# Nanobody variants against a cyanobacterial STAS domain-containing protein

Target, a STAS domain-containing protein from Cyanophyceae: MNILLRPQRNLDIKGASLLQQKILNLMPIPEHSVWVIDLIEVNTIDHFGLTALVAIRKVARQHQCRLFLLNMKPSVRSMLEITELDLEFDEIDSLEYAFDAKIHLVLC

Starting nanobody binder (sequential numbering, not an antibody scheme): QVQLQESGGGLVQPGGSLRLSCAASGSISSINSMGWYRQPPGKQREWVATIYSNGRILYADSVKGRFAISRDNAKNTVYLQMNDLKPEDTAVYYCNADTPDRRSWGQGTQVTVSS

A model of the two together, with the target as the first chain:
Amino acid sequence: MNILLRPQRNLDIKGASLLQQKILNLMPIPEHSVWVIDLIEVNTIDHFGLTALVAIRKVARQHQCRLFLLNMKPSVRSMLEITELDLEFDEIDSLEYAFDAKIHLVLC
Amino acid sequence: QVQLQESGGGLVQPGGSLRLSCAASGSISSINSMGWYRQPPGKQREWVATIYSNGRILYADSVKGRFAISRDNAKNTVYLQMNDLKPEDTAVYYCNADTPDRRSWGQGTQVTVSS
């Protein structure tokens, strides 16, 4: 099962909490699922958002799931680079060519 | 900890093929996936392909249909067969291995596609 999670606000304390809460409400997710966090609406991320991404990645790995980031804006990419997390997350260019299965869109 | 040793890079003409290898050693029982990444000159490292412990395989759009990832469990080695190579495939290719808490990287191997 492929899941697209689209946060509707910046990943600060509130945005991070909403994203994590939505993932908890989706559990259990089938093993070997692909999770995509679509950052198209995210202009900024702080340490609460970064901590949430790390925690989500760990949960995905525990379930043999793959986590990708999509539509990362330069400001968010810069924060990952400054905190040395840029190599800890995988980016994809587009959903259209990466997956051949249906994607469940989840607004956060 | 997981140690990764890459090999198989080199210089090849457009349309040619190369096969990369990545041997894993150390605490390999906890690995849930292995994969390949690449860093083109002056660009950020990008994901290429992943193979999971259950055999599921994922590819980036840019390489789908041209590259094939595979695994030899007896040797704890992952391969990347690269066919129909293009100049834009020129990069340092890195192997990685993921556990729930940790990502390990190989040293990288250079692939150059040039006339």
């Amino acid at each position: 099962m492929n899941i697209l999670l689209r946060p509707q606000r910046n990943l600060d304390i509130k945005g991070a909490s909403l994203l994590q809460q939505k993932i908890l409400n989706l559990m259990p997710i089938p093993e070997h699922s692909v999770w995509v966090i679509d950052l198209i609406e995210v202009n900024t991320i702080d340490h609460f958002g970064l901590t949430a991404l790390v925690a989500i990645r760990k949960v995905a790995r525990q379930h043999q799931c793959r986590l990708f980031l999509l539509n990362m804006k330069p400001s968010v990419r810069s924060m990952l680079e400054i905190t040395e997390l840029d190599l800890e997350f995988d980016e994809i260019d587009s959903l259209e060519y990466a997956f051949d299965a249906k994607i469940h869109l989840v607004l956060c | 900890q997981v140690q990764l040793q890459e090999s198989g890079g080199g210089l090849v003409q457009p349309g040619g093929s190369l096969r990369l290898s990545c041997a894993a050693s150390g605490s390999i029982s906890s690995i849930n996936s292995m994969g390949w990444y690449r860093q083109p000159p002056g660009k950020q490292r990008e994901w290429v392909a992943t193979i999971y412990s259950n055999g599921r395989i994922l590819y980036a759009d840019s390489v789908k249909g041209r590259f094939a990832i595979s695994r030899d469990n007896a040797k704890n080695t992952v391969y990347l067969q690269m066919n129909d190579l293009k100049p834009e495939d020129t990069a340092v290719y890195y192997c990685n291995a993921d556990t729930p808490d940790r990502r390990s990287w190989g040293q990288g191997t250079q692939v150059t596609v040039s006339s």

All structures and binding effects described here were predicted by computation, not measured in a laboratory.

## 1. L58->F and R103->T

The mutations L58->F and R103->T made the binder a worse predicted partner for the target than the starting design, which remained the current lead. In CDR2, L58 had packed against target V34 and R66. In CDR3, R103 had formed a salt bridge with target D90, hydrogen-bonded to the backbone of L87 and rested against E88, despite lying near the target's positive R61 and R66. The variant could not be placed reliably on the target. Threonine cannot form a salt bridge, but the bulkier phenylalanine may also have contributed.

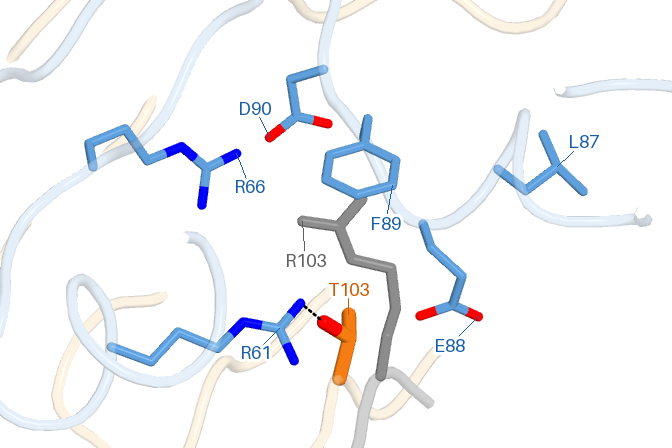
R103->T near target R61, R66, L87, E88 and D90, with the old side chain gray, the new one orange and target residues blue. The close-ups each come from a single predicted structure, whose polar contacts are dashed; the description keeps to bonds found in a majority of the models.

## 2. D101->Q

The model estimated that D101->Q diminished binding, and the mutation was dropped. CDR3 residue D101 had packed against target K58 and formed a salt bridge with it. With neutral glutamine, the binding geometry became uncertain, suggesting that this charge pair helped to position the starting design.

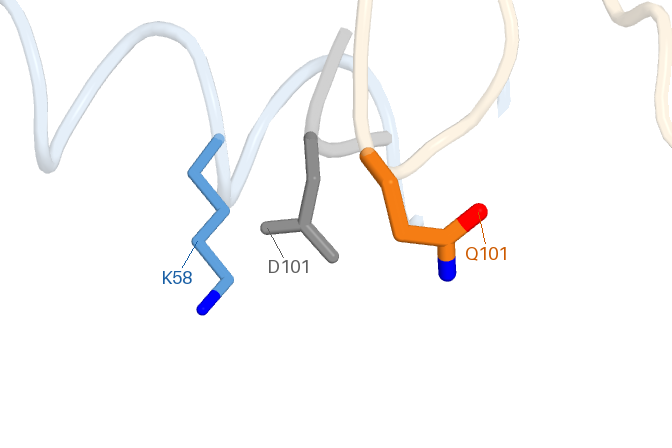
D101->Q beside target K58.

## 3. Y52->F and N54->L

For Y52->F with N54->L, the predicted outcome was a gain of affinity, and this CDR2 variant became the current lead. Y52 had packed against target R66, whereas F52, lacking the hydroxyl, touched both R66 and H32. L54 still lay against target H32 but could not keep the asparagine's hydrogen bond to it. Elsewhere, binder R56 gained a hydrogen bond to target N2, while framework Q44 and R45 lost contact with target R77 and L87, respectively. Broader ring packing may have helped, although the two mutations were not separated.

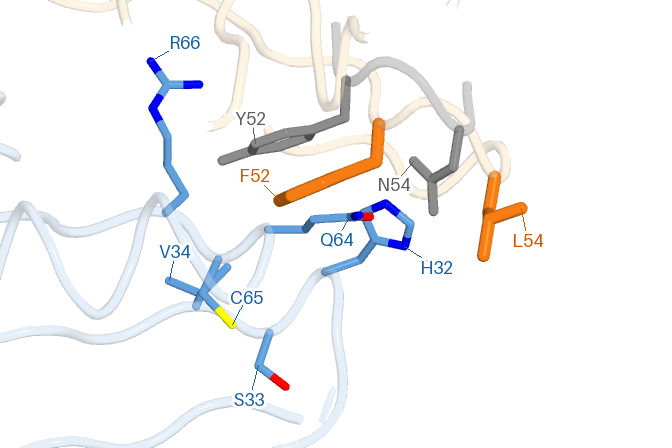
Y52->F and N54->L near target H32, V34, Q64 and R66.

## 4. F52->N and R103->Y

The variant with F52->N and R103->Y was expected to bind far more weakly than the current lead and was discarded. It removed both the ring lying against target H32 and R66 and the positive charge paired with target D90. No dependable binding arrangement emerged, and either loss could have been responsible.

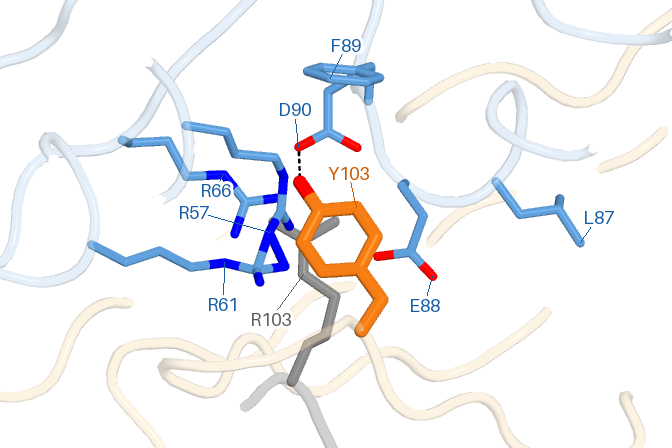
R103->Y near target R57, R61, R66, L87 and D90.

## 5. F52->T and T99->H

F52->T and T99->H were introduced together, and the computed outcome was a decline in binding, so neither was kept. Where F52 had packed against target H32 and R66, the small threonine only grazed H32. In CDR3, histidine made the same marginal contact with target R61 as T99 had. Binder R45 regained its packing against target L87. The missing aromatic surface was the more evident explanation, though it was not tested alone.

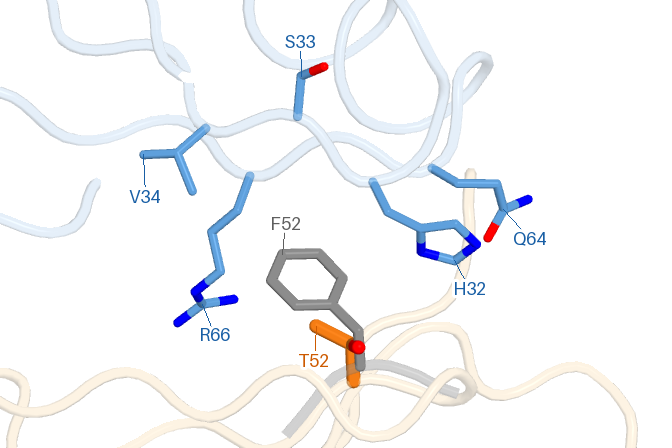
F52->T near target H32, V34 and R66.

## 6. D98->E

In predicted binding, D98->E made the binder far superior to the current lead, which it replaced. CDR3 residue D98 had been forming a salt bridge with target R66, whereas glutamate paired with target R61. Binder R103 also recovered its hydrogen bond to the backbone of target L87. Since the charge was unchanged, the extra methylene presumably let the carboxylate meet this arginine-rich patch with a more favorable loop geometry.

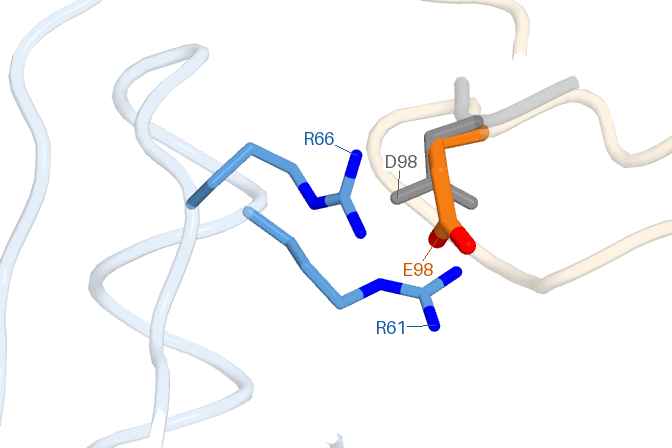
D98->E beside target R61 and R66.

## 7. R56->K

The model estimated that R56->K greatly diminished binding, and arginine was retained. CDR2 residue R56 had hydrogen-bonded to target N2 and the backbone of H32 while forming a salt bridge with target D100. Lysine kept only the bond to N2, although binder L58 gained packing against target F68. Positive charge alone thus seemed insufficient, probably because a broad guanidinium group can engage several separated partners more readily than an amine can.

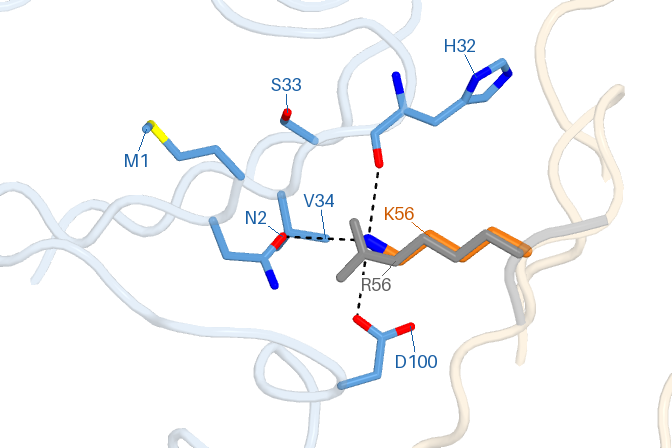
R56->K near target N2, H32 and D100.

## 8. P100->A

For P100->A, the predicted outcome was essentially no change in affinity, and the current lead kept its proline. At this CDR3 position, both residues merely brushed target R61 and Q62, so the proline ring appeared to contribute little.

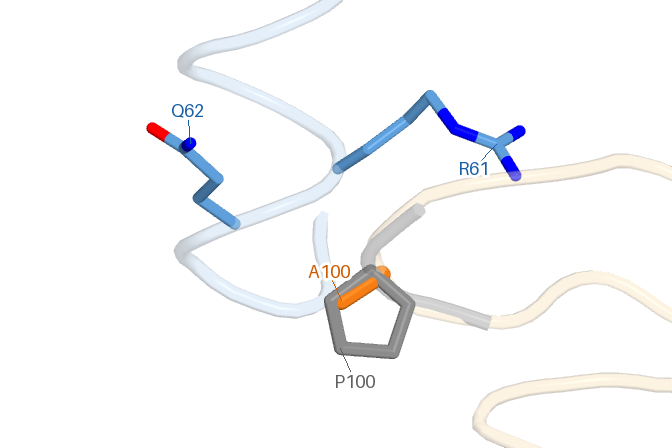
P100->A beside target R61 and Q62.

## 9. I31->L and L58->I

The variant with I31->L and L58->I was expected to bind more tightly and became the current lead. CDR1 position 31 made no persistent target contact with either side chain. L58 had packed only against target V34, whereas I58 also reached target F68 and F99. Framework D61 gained a hydrogen bond to the backbone of target Y97. The β-branched isoleucine plausibly fitted this hydrophobic patch better, but an indirect effect of L31 could not be excluded.

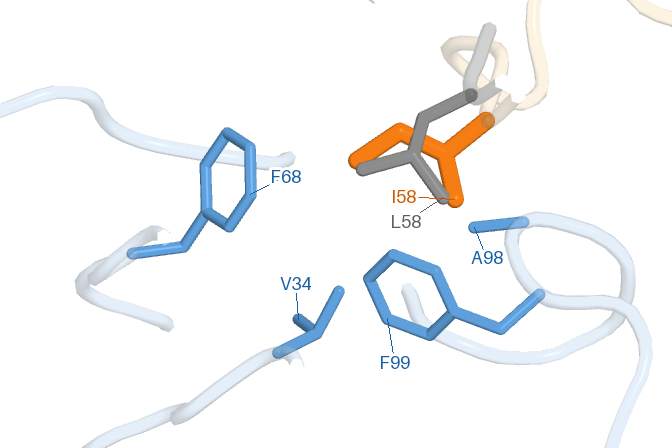
L58->I among target V34, F68, A98 and F99.

## 10. N32->G and R103->H

N32->G was combined with R103->H, and the computed outcome was a steep decline in binding, so both were dropped. CDR1 residue N32 had hydrogen-bonded to the backbone of target R61 and packed against Q64, while R103 had engaged target D90 and the L87 backbone. The variant's position on the target was unresolved. Glycine has no side chain, and histidine is shorter than arginine and mostly uncharged, so both sites may have suffered.

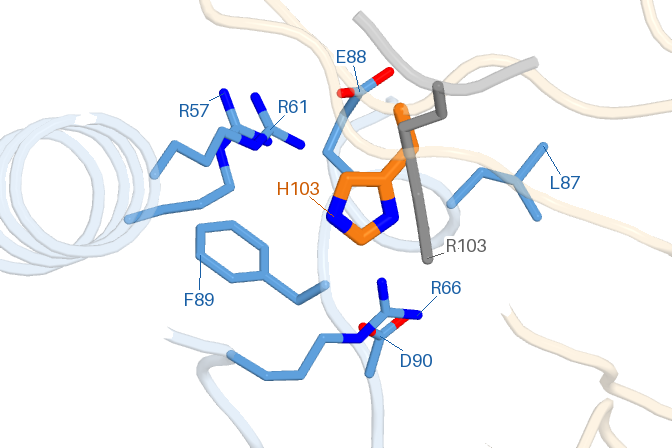
R103->H near target R57, R61, R66, L87 and D90.

## 11. T50->S and T99->V

In predicted binding, T50->S with T99->V made the binder far inferior to the current lead, which was retained. In CDR2, serine preserved the hydrogen bond from position 50 to target R66. V99, however, had no lasting target contact, and the backbone hydrogen bonds from binder positions 99 and 100 to target R61 both disappeared. This suggested a displaced CDR3 loop, although the shift could not be assigned to valine alone.

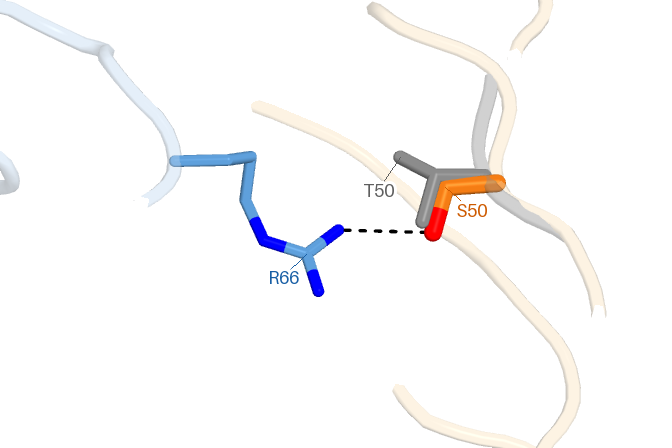
T50->S beside target R66.

## 12. F52->Y and E98->D

The model estimated that restoring two starting residues, F52->Y and E98->D, sharply diminished binding, and neither was carried forward. Y52 packed against target R66 but no longer against H32. Binder N32 lost its contacts with target R61 and Q64, and framework W47 lost target I92, although binder R45, T50 and R56 gained some packing. D98 still formed a salt bridge with target R61, so any advantage of glutamate probably lay in the geometry of that pairing rather than its mere presence.

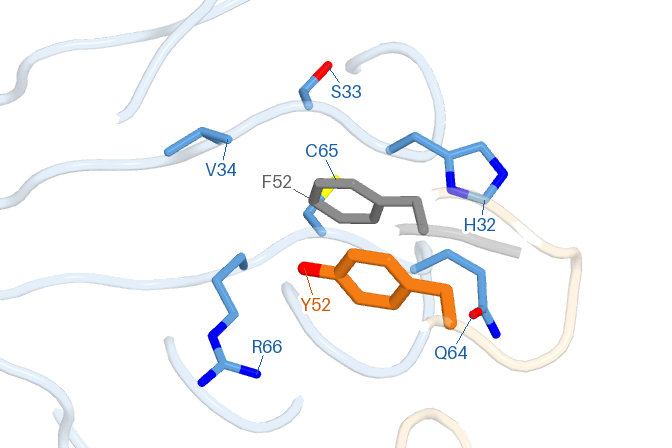
F52->Y near target H32, Q64 and R66.

## 13. T50->N and S53->T

For T50->N with S53->T, the predicted outcome was a large loss of affinity, and the variant was set aside. N50 kept the hydrogen bond to target R66 and added packing against it. In contrast, T53 lost the serine's hydrogen bond to target H32 and scarcely reached that residue. Binder P100 lost its backbone bond to target R61, and binder D61 came near the like-charged target E96. The larger CDR2 side chains may have shifted the whole binder unfavorably.

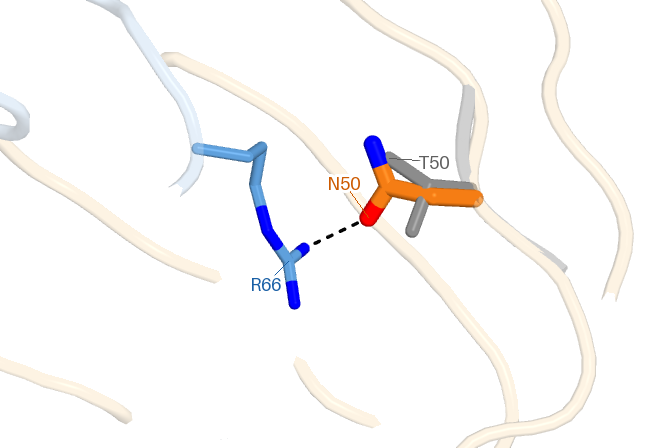
T50->N beside target R66.

## 14. S53->D and E98->D

The variant with S53->D and E98->D was expected to bind far more weakly, leaving the current lead unchanged. D53 gave up the hydrogen bond to target H32 and found no stable partner, while D98 again paired with target R61. Binder I58 lost target V34, D61 lost target A98, and P100 lost its backbone bond to target R61. New packing by binder R45, T50 and P100 apparently did not compensate. The result agreed with a preference for glutamate at position 98, without isolating it.

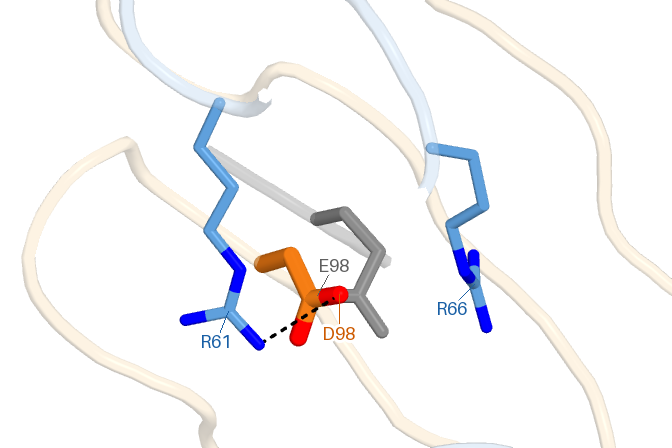
E98->D beside target R61 and R66.

## 15. I58->V

I58->V was introduced alone, and the computed outcome was a marked decline in binding, so isoleucine stayed. I58 had contacted target V34, F68 and F99, whereas valine, one carbon smaller, reached only F99. β-Branching was evidently not enough, and the patch seemed to require the length of isoleucine as well.

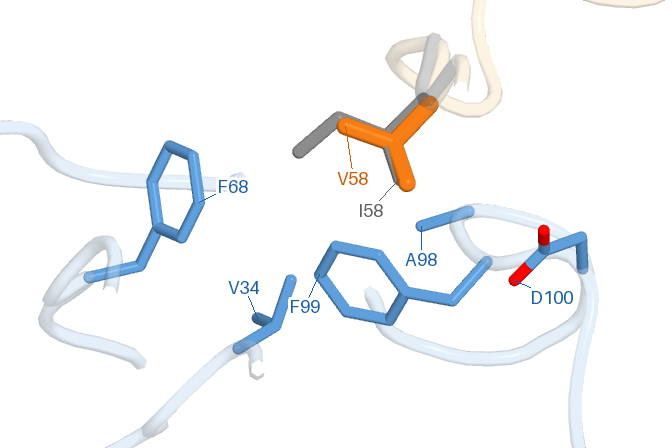
I58->V among target V34, F68 and F99.

## 16. R56->T

In predicted binding, R56->T made the binder far inferior to the current lead, and it was not adopted. R56 had linked target N2, D100 and the backbones of M1 and H32. With threonine, which is short and neutral, no trustworthy complex was obtained. Together with the lysine variant, this pointed to R56 as an anchor that depended on arginine's reach and multiple hydrogen-bond donors.

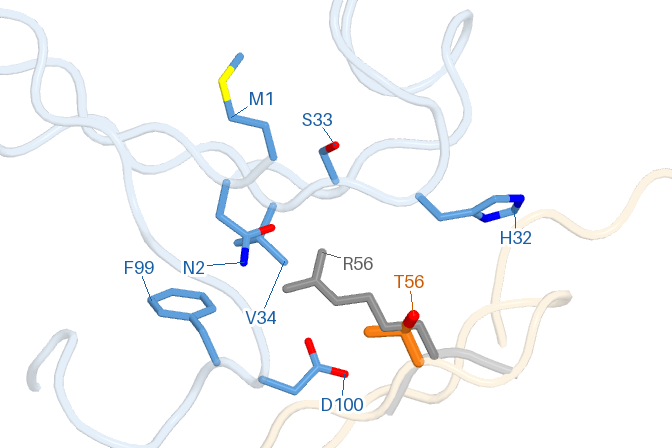
R56->T near target M1, N2, H32 and D100.

## 17. S33->G

The model estimated that S33->G diminished binding, and serine was kept. Binder S33, in CDR1, had touched target R66 only lightly, and glycine made no consistent contact. Binder R103 moved away from target R57 and R61, which should, if anything, have eased repulsion. The contacts therefore did not explain the result, although added backbone flexibility was one possibility.

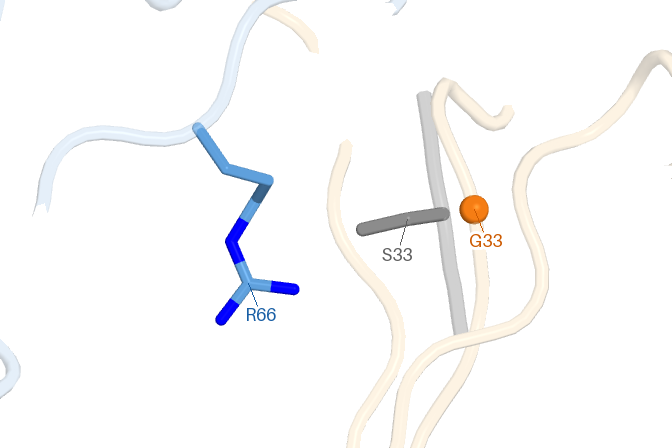
S33->G beside target R66.

## 18. L54->N

For L54->N, the predicted outcome was a gain of affinity, and the variant became the current lead. Leucine had only packed against target H32, whereas the restored asparagine both packed against it and hydrogen-bonded to it. Binder S53 also gained a hydrogen bond to target Q64, and D61 gained packing against target E96. A polar amide seemed to suit the histidine better. This hinted that Y52->F had driven the predicted gain in variant 3, although the surrounding sequence had since changed.

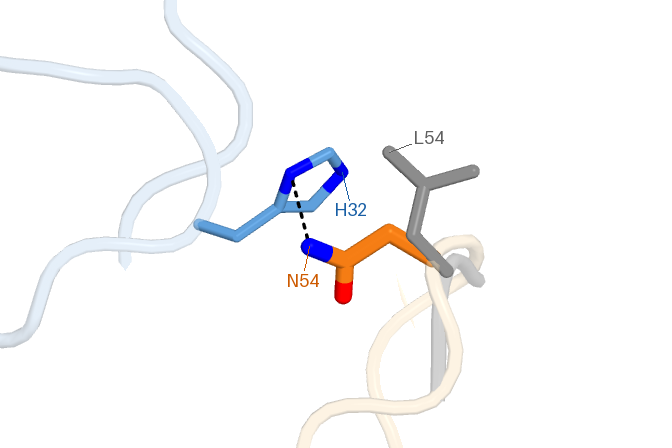
L54->N beside target H32.

## 19. P100->A

Applied to the updated lead, P100->A was expected to bind the target about as tightly, and proline was again retained. Both residues hydrogen-bonded to target R61 through the binder's backbone, which probably explained why the side chain mattered so little.

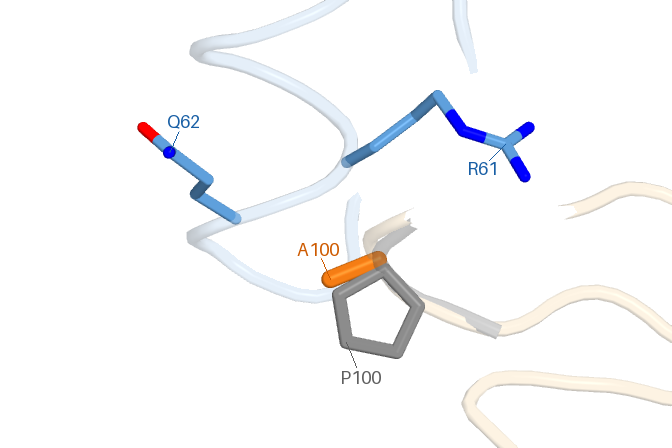
P100->A beside target R61 and Q62.

## Final design and the target's preferences

The best design overall was variant 18: QVQLQESGGGLVQPGGSLRLSCAASGSISSLNSMGWYRQPPGKQREWVATIFSNGRIIYADSVKGRFAISRDNAKNTVYLQMNDLKPEDTAVYYCNAETPDRRSWGQGTQVTVSS

It differed from the start by I31->L, Y52->F, L58->I and D98->E. Its interface was modelled with confidence, and its predicted binding was far better than that of the starting design.

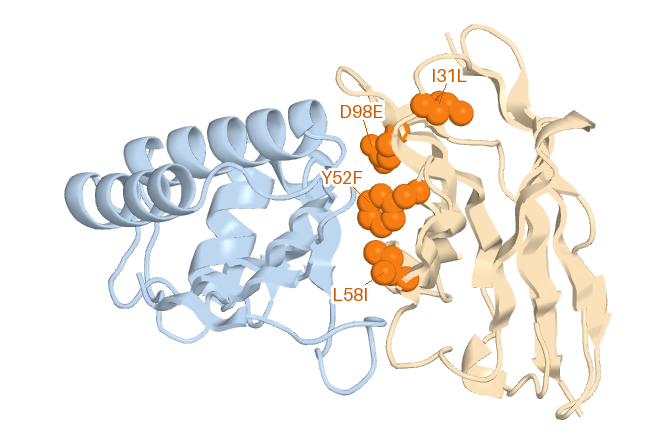
The final complex, with the target pale blue, the binder pale orange and side chains that differ from the start shown as orange spheres.

The clearest preferences in the predictions came from single mutations. They favored arginine at binder position 56 to span target N2, H32 and D100, isoleucine at 58 to cover target V34, F68 and F99, and glutamate at 98 to pair with target R61. They also favored asparagine at 54 against target H32, serine at 33 and, in the starting design, aspartate at 101 opposite target K58.

Paired mutations gave less certain support for binder F52 against target H32 and R66, R103 opposite target D90, and the small polar N32, T50, S53 and T99 along target R61, Q64, R66 and H32. Binder position 100 accepted either proline or alanine. Framework Y37, Q44, W47, D61 and K64 also contacted the target but were never varied.

Overall, the predictions favored precise side-chain length and shape over broad chemical similarity. They argued against lysine or threonine at binder position 56, valine at 58, aspartate at 98 and glycine at 33, and suggested caution with changes that remove the ring at 52, neutralize 103 or disturb the CDR3 backbone's hold on target R61.